Designing a nanobody against an HTH cro/C1-type domain-containing protein

The target, an HTH cro/C1-type domain-containing protein: MRTRIKEFRARHDLTQVDLTRMVNVRRETIVFLEKGEYNPPLKLAAKISYQFHEPIEVVFLFDSDELH

The starting nanobody, numbered sequentially rather than by an antibody scheme: QVQLVESGGGLVQAGASLRLSCAASGSISSIYILSMGWYRQAPGKQRELVAAIGGGGRYTNYADSVKGRFTISRDRAKNMVYLQMNSLKPEDTAVYYCNFEYYTDDGRDESWGQGTQVTVSS

The two are predicted to dock like this:
Amino acid sequence: MRTRIKEFRARHDLTQVDLTRMVNVRRETIVFLEKGEYNPPLKLAAKISYQFHEPIEVVFLFDSDELH
Amino acid sequence: QVQLVESGGGLVQAGASLRLSCAASGSISSIYILSMGWYRQAPGKQRELVAAIGGGGRYTNYADSVKGRFTISRDRAKNMVYLQMNSLKPEDTAVYYCNFEYYTDDGRDESWGQGTQVTVSS
């Protein structure tokens, strides 16, 4: 999975620490998500996308191989 | 829901090695692990990150003071997280805590162990 979290954070002038506070996770979790460590739980993905005012599918991009 | 038990601490001389173990038990199959890590707290100081490994096991993060000396690893099958500590210094003296951050059906949660003492003498 690829994410646009770093792009949208920059657009909203948010640090990783700011985002962690907004969605109640540790900074390491945001760092790992931005690196593509794993697919997040749906609720976490929704909380992050809500802060950016974007649909989940705009922020979290599945590779076609993941959907087959 | 998840219980963590640390082991492997002790008193050693500077330059020695220790391996800390964190055994996870309980509702492991029903959680979505976000990160696992080791934190430490020396007397009079705040608890600080030592090393973390992501829930997928691919990415790690280390405090600058331990880079090149400490290695975090995971045995997914045994629900174990390890911290290999080499070239120990007196500054590494602290209580070391294991932490899991995870999601349940009720949302974000975390578990801490009770800690294991590491003392490094000169």
């Amino acid at each position: 999975m690829r994410t646009r979290i770093k792009e949208f954070r920059a657009r909203h002038d948010l640090t990783q620490v700011d985002l962690t506070r907004m969605v109640n996770v540790r900074r390491e979790t945001i760092v790992f998500l931005e690196k593509g460590e794993y697919n997040p739980p749906l609720k976490l993905a929704a909380k992050i996308s809500y802060q950016f005012h974007e649909p989940i599918e705009v922020v979290f991009l599945f590779d076609s191989d993941e959907l087959h | 829901q998840v219980q963590l038990v640390e082991s492997g601490g002790g008193l050693v001389q500077a330059g020695a090695s220790l391996r800390l173990s964190c055994a996870a038990s309980g509702s492991i199959s029903s959680i979505y692990i976000l990160s696992m890590g080791w934190y430490r707290q020396a007397p009079g100081k705040q608890r600080e990150l030592v090393a973390a490994i992501g829930g997928g096991g691919r990415y790690t993060n280390y405090a600058d003071s331990v880079k090149g000396r400490f290695t975090i690893s995971r045995d997914r099958a045994k629900n174990m997280v390890y911290l290999q500590m080499n070239s120990l210094k007196p500054e590494d003296t602290a209580v070391y805590y294991c932490n899991f951050e995870y999601y349940t059906d009720d949302g974000r949660d975390e578990s801490w162990g009770q800690g294991t003492q590491v003392t490094v003498s000169s």

All structures, and all judgments of how a change affects binding, are computed rather than measured.

1. The first candidate carries Asn99→Thr in the binder's CDR3, where asparagine hydrogen-bonds to target Arg26. Predicted binding is far better than that of the starting design, and the candidate becomes the incumbent. Threonine keeps the hydrogen bond and also rests against the arginine, so its branched side chain probably supplies a closer fit.

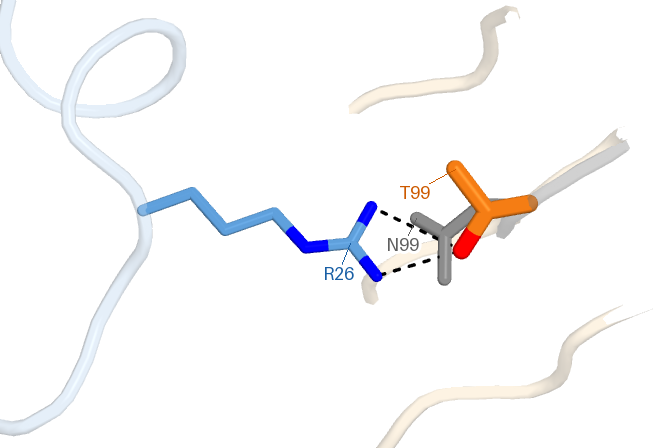
Asn99→Thr beside target Arg26, with the old side chain gray, the new one orange and target residues blue. Dashes in these pictures mark polar contacts in a single prediction; only those that persist from model to model count as bonds in the text.

2. Leu34→Tyr + Gly55→Lys alters CDR1 and CDR2. Leu34 lies against target Thr29, Tyr38, Pro41 and Leu44, with a backbone hydrogen bond to that tyrosine; Gly55 grazes target Glu37 and Tyr38. The pair sharply lowers predicted affinity and is discarded. The binder cannot be placed reliably. Tyrosine may be too large for the leucine's site, but either change could be responsible.

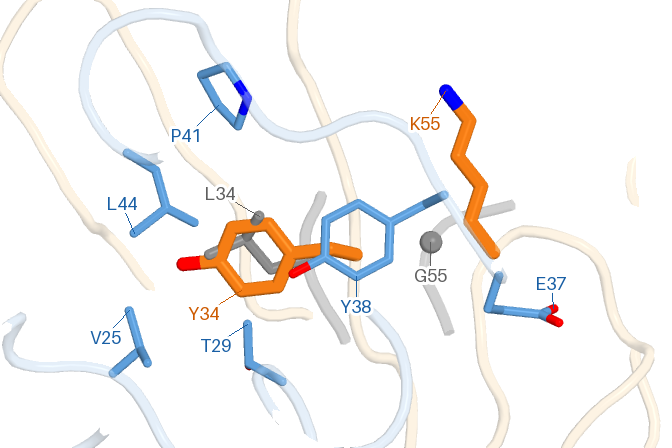
Leu34→Tyr + Gly55→Lys with target Thr29, Glu37, Tyr38, Pro41 and Leu44.

3. Glu101→Val + Arg108→Leu replaces two charged CDR3 residues. Glu101 contacts target Val25 and Arg26 and hydrogen-bonds to target Thr29 and the Arg26 backbone; binder Arg108 sits near that arginine's like charge. The swap is expected to leave a much weaker binder, and the incumbent stays. The binding geometry is uncertain, but losing the glutamate's bonds plausibly outweighs any relief of repulsion.

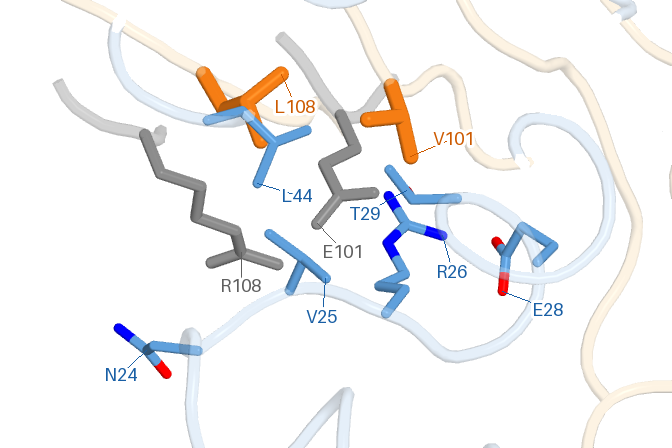
Glu101→Val + Arg108→Leu with target Val25, Arg26 and Thr29.

4. Thr99→Lys + Phe100→Gly replaces the threonine bonded to target Arg26 and a CDR3 neighbor that only brushes it. Modelled binding is far worse than the incumbent's, so neither change is kept. No dependable complex emerges. Lysine may repel the arginine, and glycine may loosen the loop.

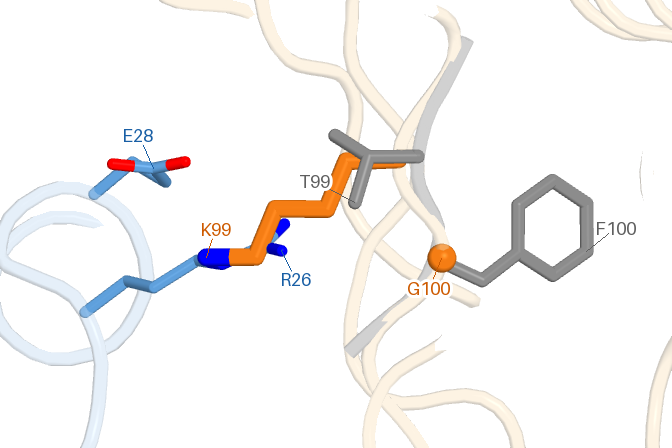
Thr99→Lys + Phe100→Gly, laid onto the earlier design's pose, with target Arg26 and Glu28.

5. In Gly57→Met + Phe100→Met, the CDR2 glycine bonds through its backbone to target Glu37, while the phenylalanine skims target Arg26. Computed affinity is essentially unchanged, and the incumbent stays. Both methionines preserve those contacts, and binder Tyr103 now reaches target Lys43. A backbone bond needs no particular side chain, which probably explains the tolerance at 57.

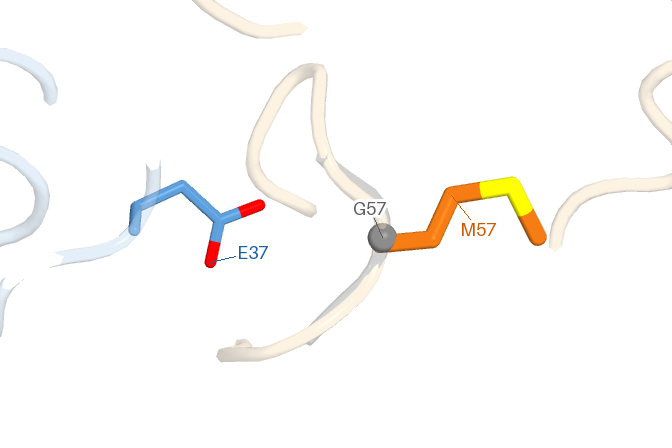
Gly57→Met beside target Glu37.

6. Leu34→Met + Gly55→Tyr changes the leucine nestled among target Thr29, Tyr38, Pro41 and Leu44, and the glycine near target Glu37 and Tyr38. The result is predicted to be a much weaker binder and is dropped. Methionine loses target Leu44 and the backbone bond to target Tyr38, while the new tyrosine makes little contact. Binder Tyr59 also loses its bond to target Lys35. New polar contacts from binder Ser35 and Arg58 apparently cannot compensate. Leucine's shape may matter, although its effect is not isolated.

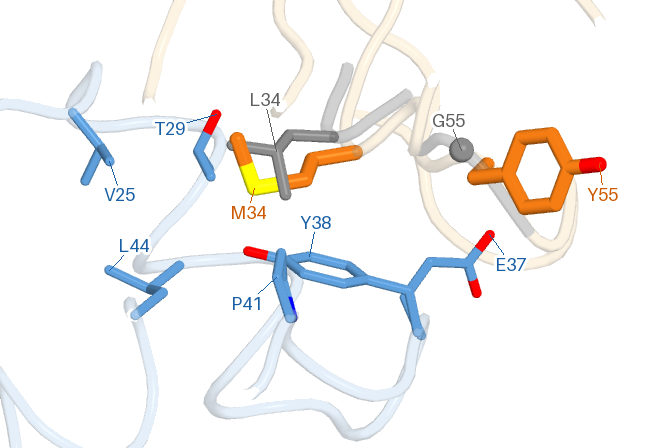
Leu34→Met + Gly55→Tyr with target Thr29, Glu37, Tyr38, Pro41 and Leu44.

7. Tyr59→Ile + Glu101→Gln spans CDR2 and CDR3. Tyr59 touches target Phe32, Lys35 and Glu37, hydrogen-bonding to the latter two; Glu101 bonds to target Arg26 and Thr29. Predicted binding falls far below that of the incumbent, which stays. The candidate's placement is unresolved. Glutamine resembles glutamate in size, so the missing charge may matter, but the isoleucine could also contribute.

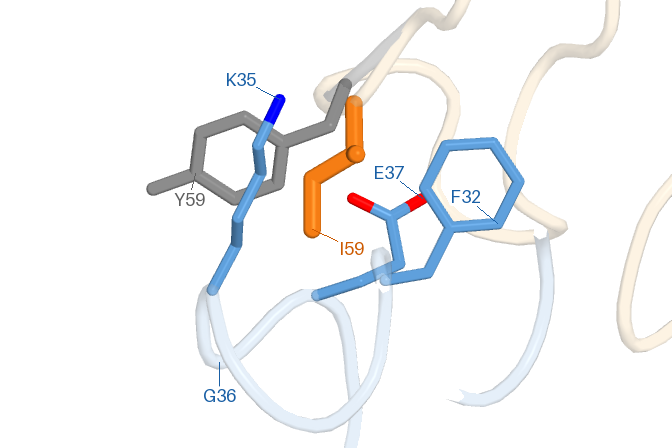
Tyr59→Ile, laid onto the earlier design's pose, with target Phe32, Lys35 and Glu37.

8. Ile53→Phe + Gly56→Lys lies in CDR2, where Ile53 scarcely reaches target Phe32 and the Gly56 backbone bonds to target Glu37. The changes leave modelled affinity about the same and are not adopted. Phe53 remains peripheral. Lys56 keeps the bond and leans on target Glu37 and Tyr38, while binder Ala52 loses touch with target Glu28. These small differences may cancel.

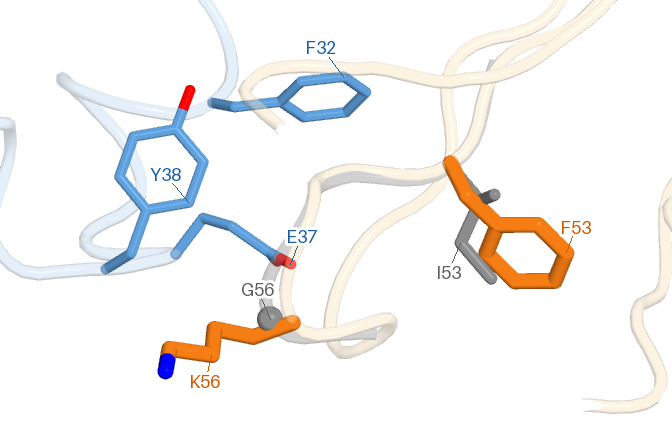
Ile53→Phe + Gly56→Lys with target Phe32, Glu37 and Tyr38.

9. Gly55→Asp + Arg108→Ser replaces the glycine bordering target Glu37 and Tyr38 and the arginine near target Arg26. Swapping these in is expected to weaken binding greatly, so the incumbent stands. No trustworthy arrangement is found. Aspartate might repel target Glu37, but since lysine and tyrosine at 55 also accompany large losses, a need for glycine is the broader, unproven explanation.

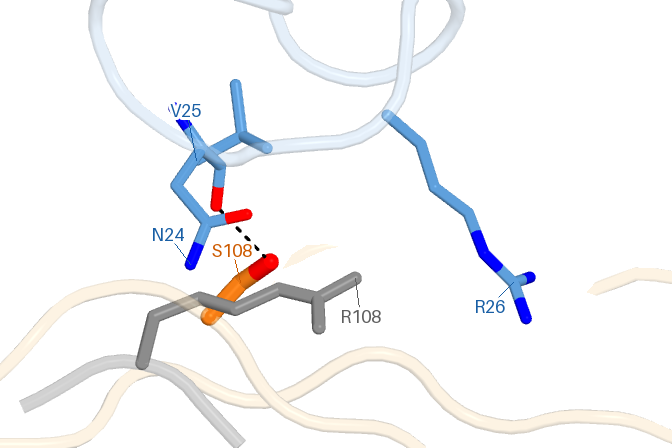
Arg108→Ser with target Asn24, Val25 and Arg26.

10. Tyr32→Phe + Tyr59→Gly replaces two binder tyrosines. Tyr32, in CDR1, contacts target Tyr38 and Pro41 and bonds to the target Asn39 backbone; Tyr59 lies against target Phe32, Lys35 and Glu37. Predicted binding is better than the incumbent's, and both changes are carried forward. Binder Phe32 keeps the ring contacts without the hydrogen bond, and Gly59 keeps only its backbone bond to target Glu37. Binder Tyr103 gains target Lys43, but the contacts do not readily explain the improvement.

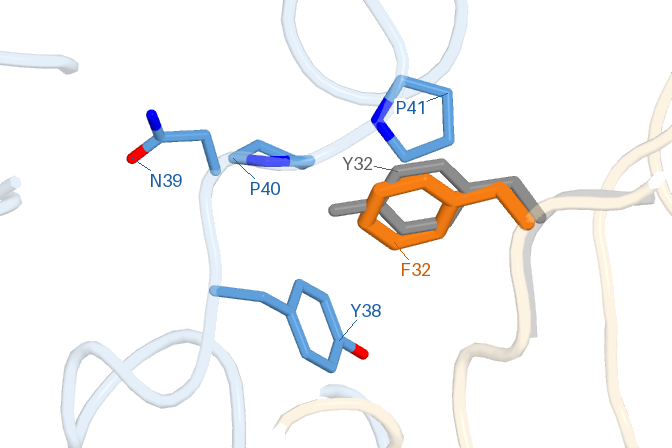
Binder Tyr32→Phe with target Tyr38, Asn39 and Pro41.

11. Ser35→Ala + Asn61→Val changes polar residues in CDR1 and CDR2 that both touch Phe32 on a target helix. The pair raises computed affinity, giving a new incumbent. Both replacements retain that contact, Val61 adds target Val31, and binder Glu110 meets target Arg26, while binder Tyr103 leaves target Lys43. Nonpolar side chains probably suit this hydrophobic patch, though neither can be credited alone.

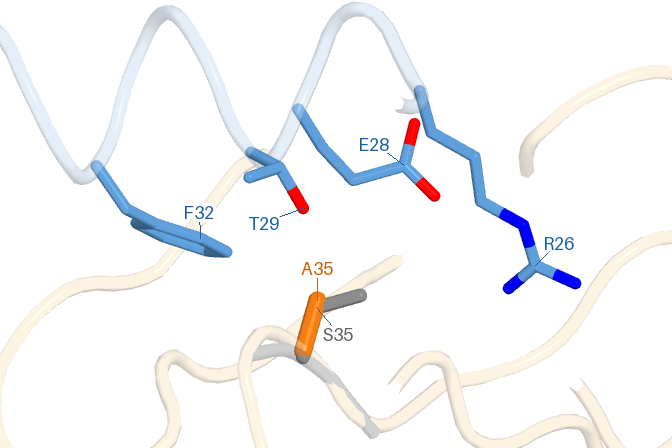
Ser35→Ala with target Glu28, Thr29 and Phe32.

12. Leu34→Val + Gly54→Asp shortens the leucine that reaches target Leu44 and fills a CDR2 position grazing target Phe32 and Glu37. The swap leaves a much weaker predicted binder and is rejected. Valine loses target Leu44 and the backbone bond to target Tyr38. Aspartate meets target Phe32 and Tyr38 but approaches the negative target Glu37, whose bonds to the binder backbone at 56–58 disappear. Either disruption could be costly.

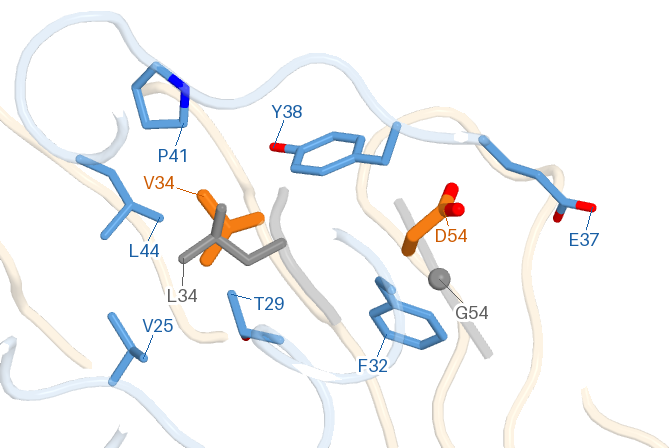
Leu34→Val + Gly54→Asp with target Phe32, Glu37, Tyr38 and Leu44.

13. Phe32→Tyr restores a hydroxyl to the binder ring lying against target Tyr38 and Pro41. Modelled binding is worse than the incumbent's, so phenylalanine stays. The ring contacts persist and the bond to the target Asn39 backbone returns. That bond perhaps fails to repay the cost of stripping water from the hydroxyl.

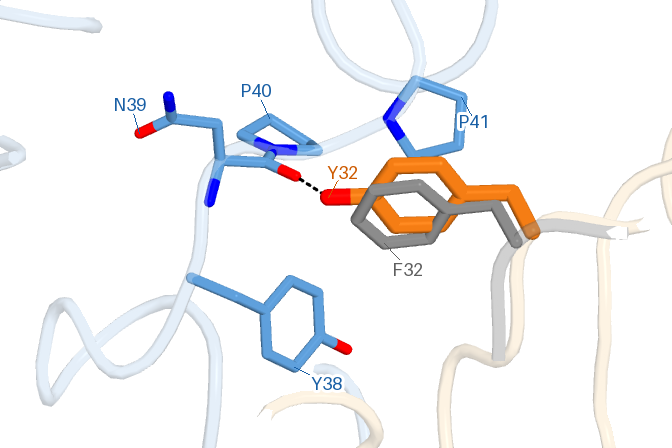
Binder Phe32→Tyr with target Tyr38, Asn39 and Pro41.

14. Glu101→Val, now alone, removes the carboxylate bonded to target Thr29 and the target Arg26 backbone. It lowers predicted affinity steeply and is discarded. The complex cannot be modelled with confidence, but this change could by itself account for candidate 3. Together with the glutamine candidate, it suggests that the site needs a charged hydrogen-bond acceptor.

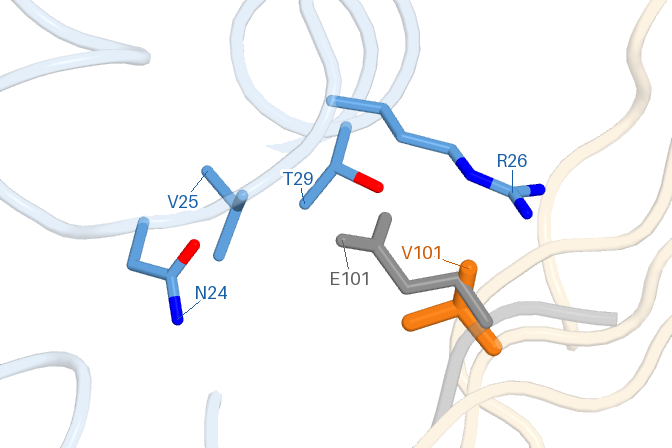
Glu101→Val, laid onto the earlier design's pose, with target Val25, Arg26 and Thr29.

15. Gly54→Arg puts a long, positive side chain where glycine lightly touches target Phe32 and Glu37. This is expected to leave a far weaker binder, and glycine is retained. Arginine contacts target Phe32, Glu37 and Tyr38 and bonds to the glutamate's backbone, yet binder residues 56–58 again lose their backbone bonds. Because opposite charges accompany the same loss, the likely problem is bulk or altered loop shape.

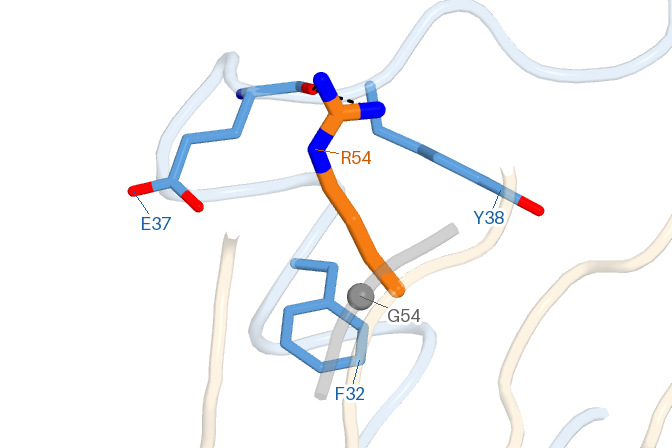
Gly54→Arg with target Phe32, Glu37 and Tyr38.

16. Gly59→Ser adds a small side chain to a residue whose only contact is a backbone bond to target Glu37. Computed binding is on par with that of the incumbent, which stays. Serine keeps that bond, adds another to the same glutamate and touches target Phe32. The backbone seems to do the useful work here.

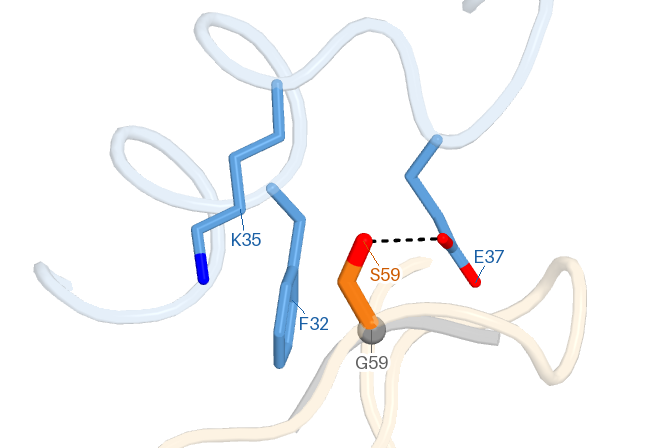
Gly59→Ser with target Phe32, Lys35 and Glu37.

17. Arg58→Lys alters a CDR2 residue that bonds to the backbones of target Gly36 and Glu37, and through its own backbone to that glutamate. The change keeps predicted affinity about level and is not adopted. Only the bond from the binder's backbone survives, suggesting that arginine's side-chain bonds add little.

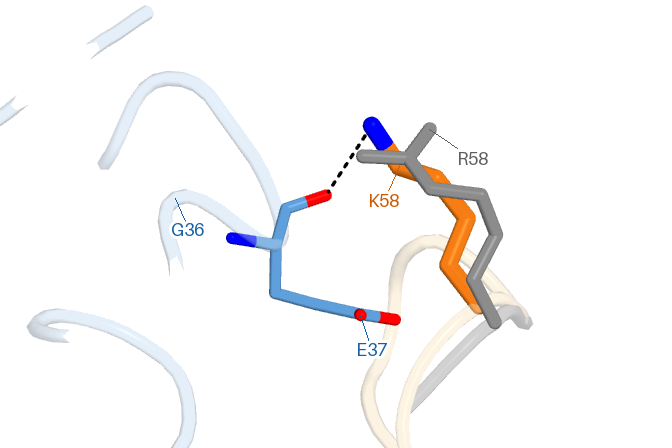
Arg58→Lys with target Gly36 and Glu37.

18. Phe100→Trp enlarges a CDR3 ring that hardly meets target Arg26. The swap is predicted to leave a roughly equally good binder, and the incumbent stands. Tryptophan makes just as little contact, so this side chain probably lies outside the working interface.

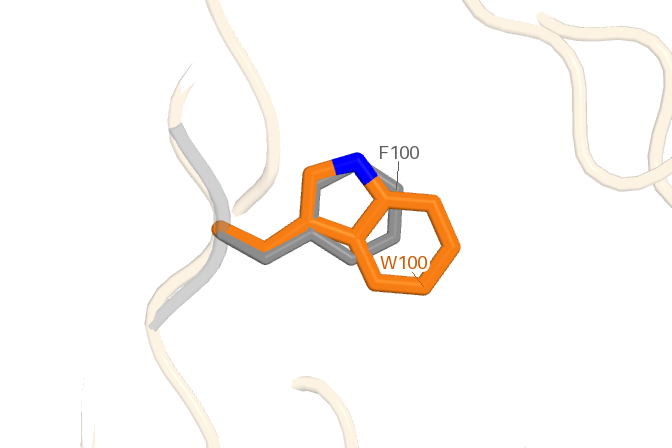
Phe100→Trp, with no target residue close enough to be drawn.

The best design is candidate 11, carrying Tyr32→Phe + Ser35→Ala + Tyr59→Gly + Asn61→Val + Asn99→Thr. Its interface is modelled with confidence, and its predicted binding is far better than that of the starting nanobody.

Its sequence: QVQLVESGGGLVQAGASLRLSCAASGSISSIFILAMGWYRQAPGKQRELVAAIGGGGRGTVYADSVKGRFTISRDRAKNMVYLQMNSLKPEDTAVYYCTFEYYTDDGRDESWGQGTQVTVSS

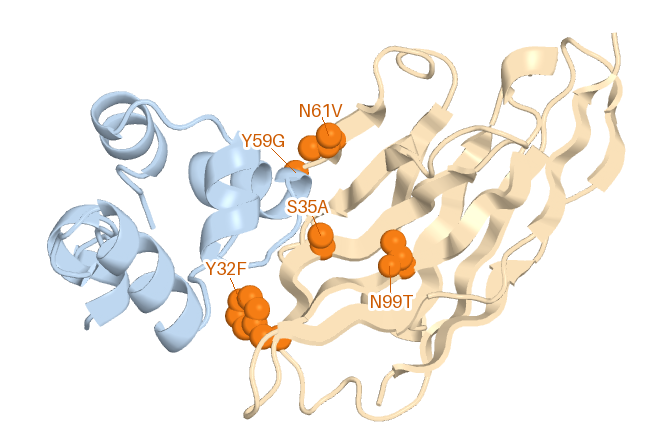
The final complex, with the target pale blue, the binder pale orange and side chains that differ from the start as orange spheres.

The predictions favor a binder that meets target Arg26 and Thr29 with polar groups: glutamate at 101 bonds to both, a compact threonine at 99 fits against the arginine, and binder Glu110 forms a salt bridge with it. The neighboring surface favors nonpolar side chains. Binder Phe32, Leu34 and Tyr103 together cover target Tyr38, Pro41 and Leu44, while binder Ala35 and Val61, tested only as a pair, suit the patch around target Phe32. Target Glu37 is held by the CDR2 backbone at 56–59, where several side chains are tolerated.

The predictions disfavor valine at 101, a hydroxyl on the binder's ring at 32, and replacing glycine at 54. Changes to binder Leu34 or Gly55, and lysine at 99, also look risky, although they appear only in paired changes. Extra contacts alone do not promise better predicted binding, especially when they come at the expense of the backbone bonds to target Glu37.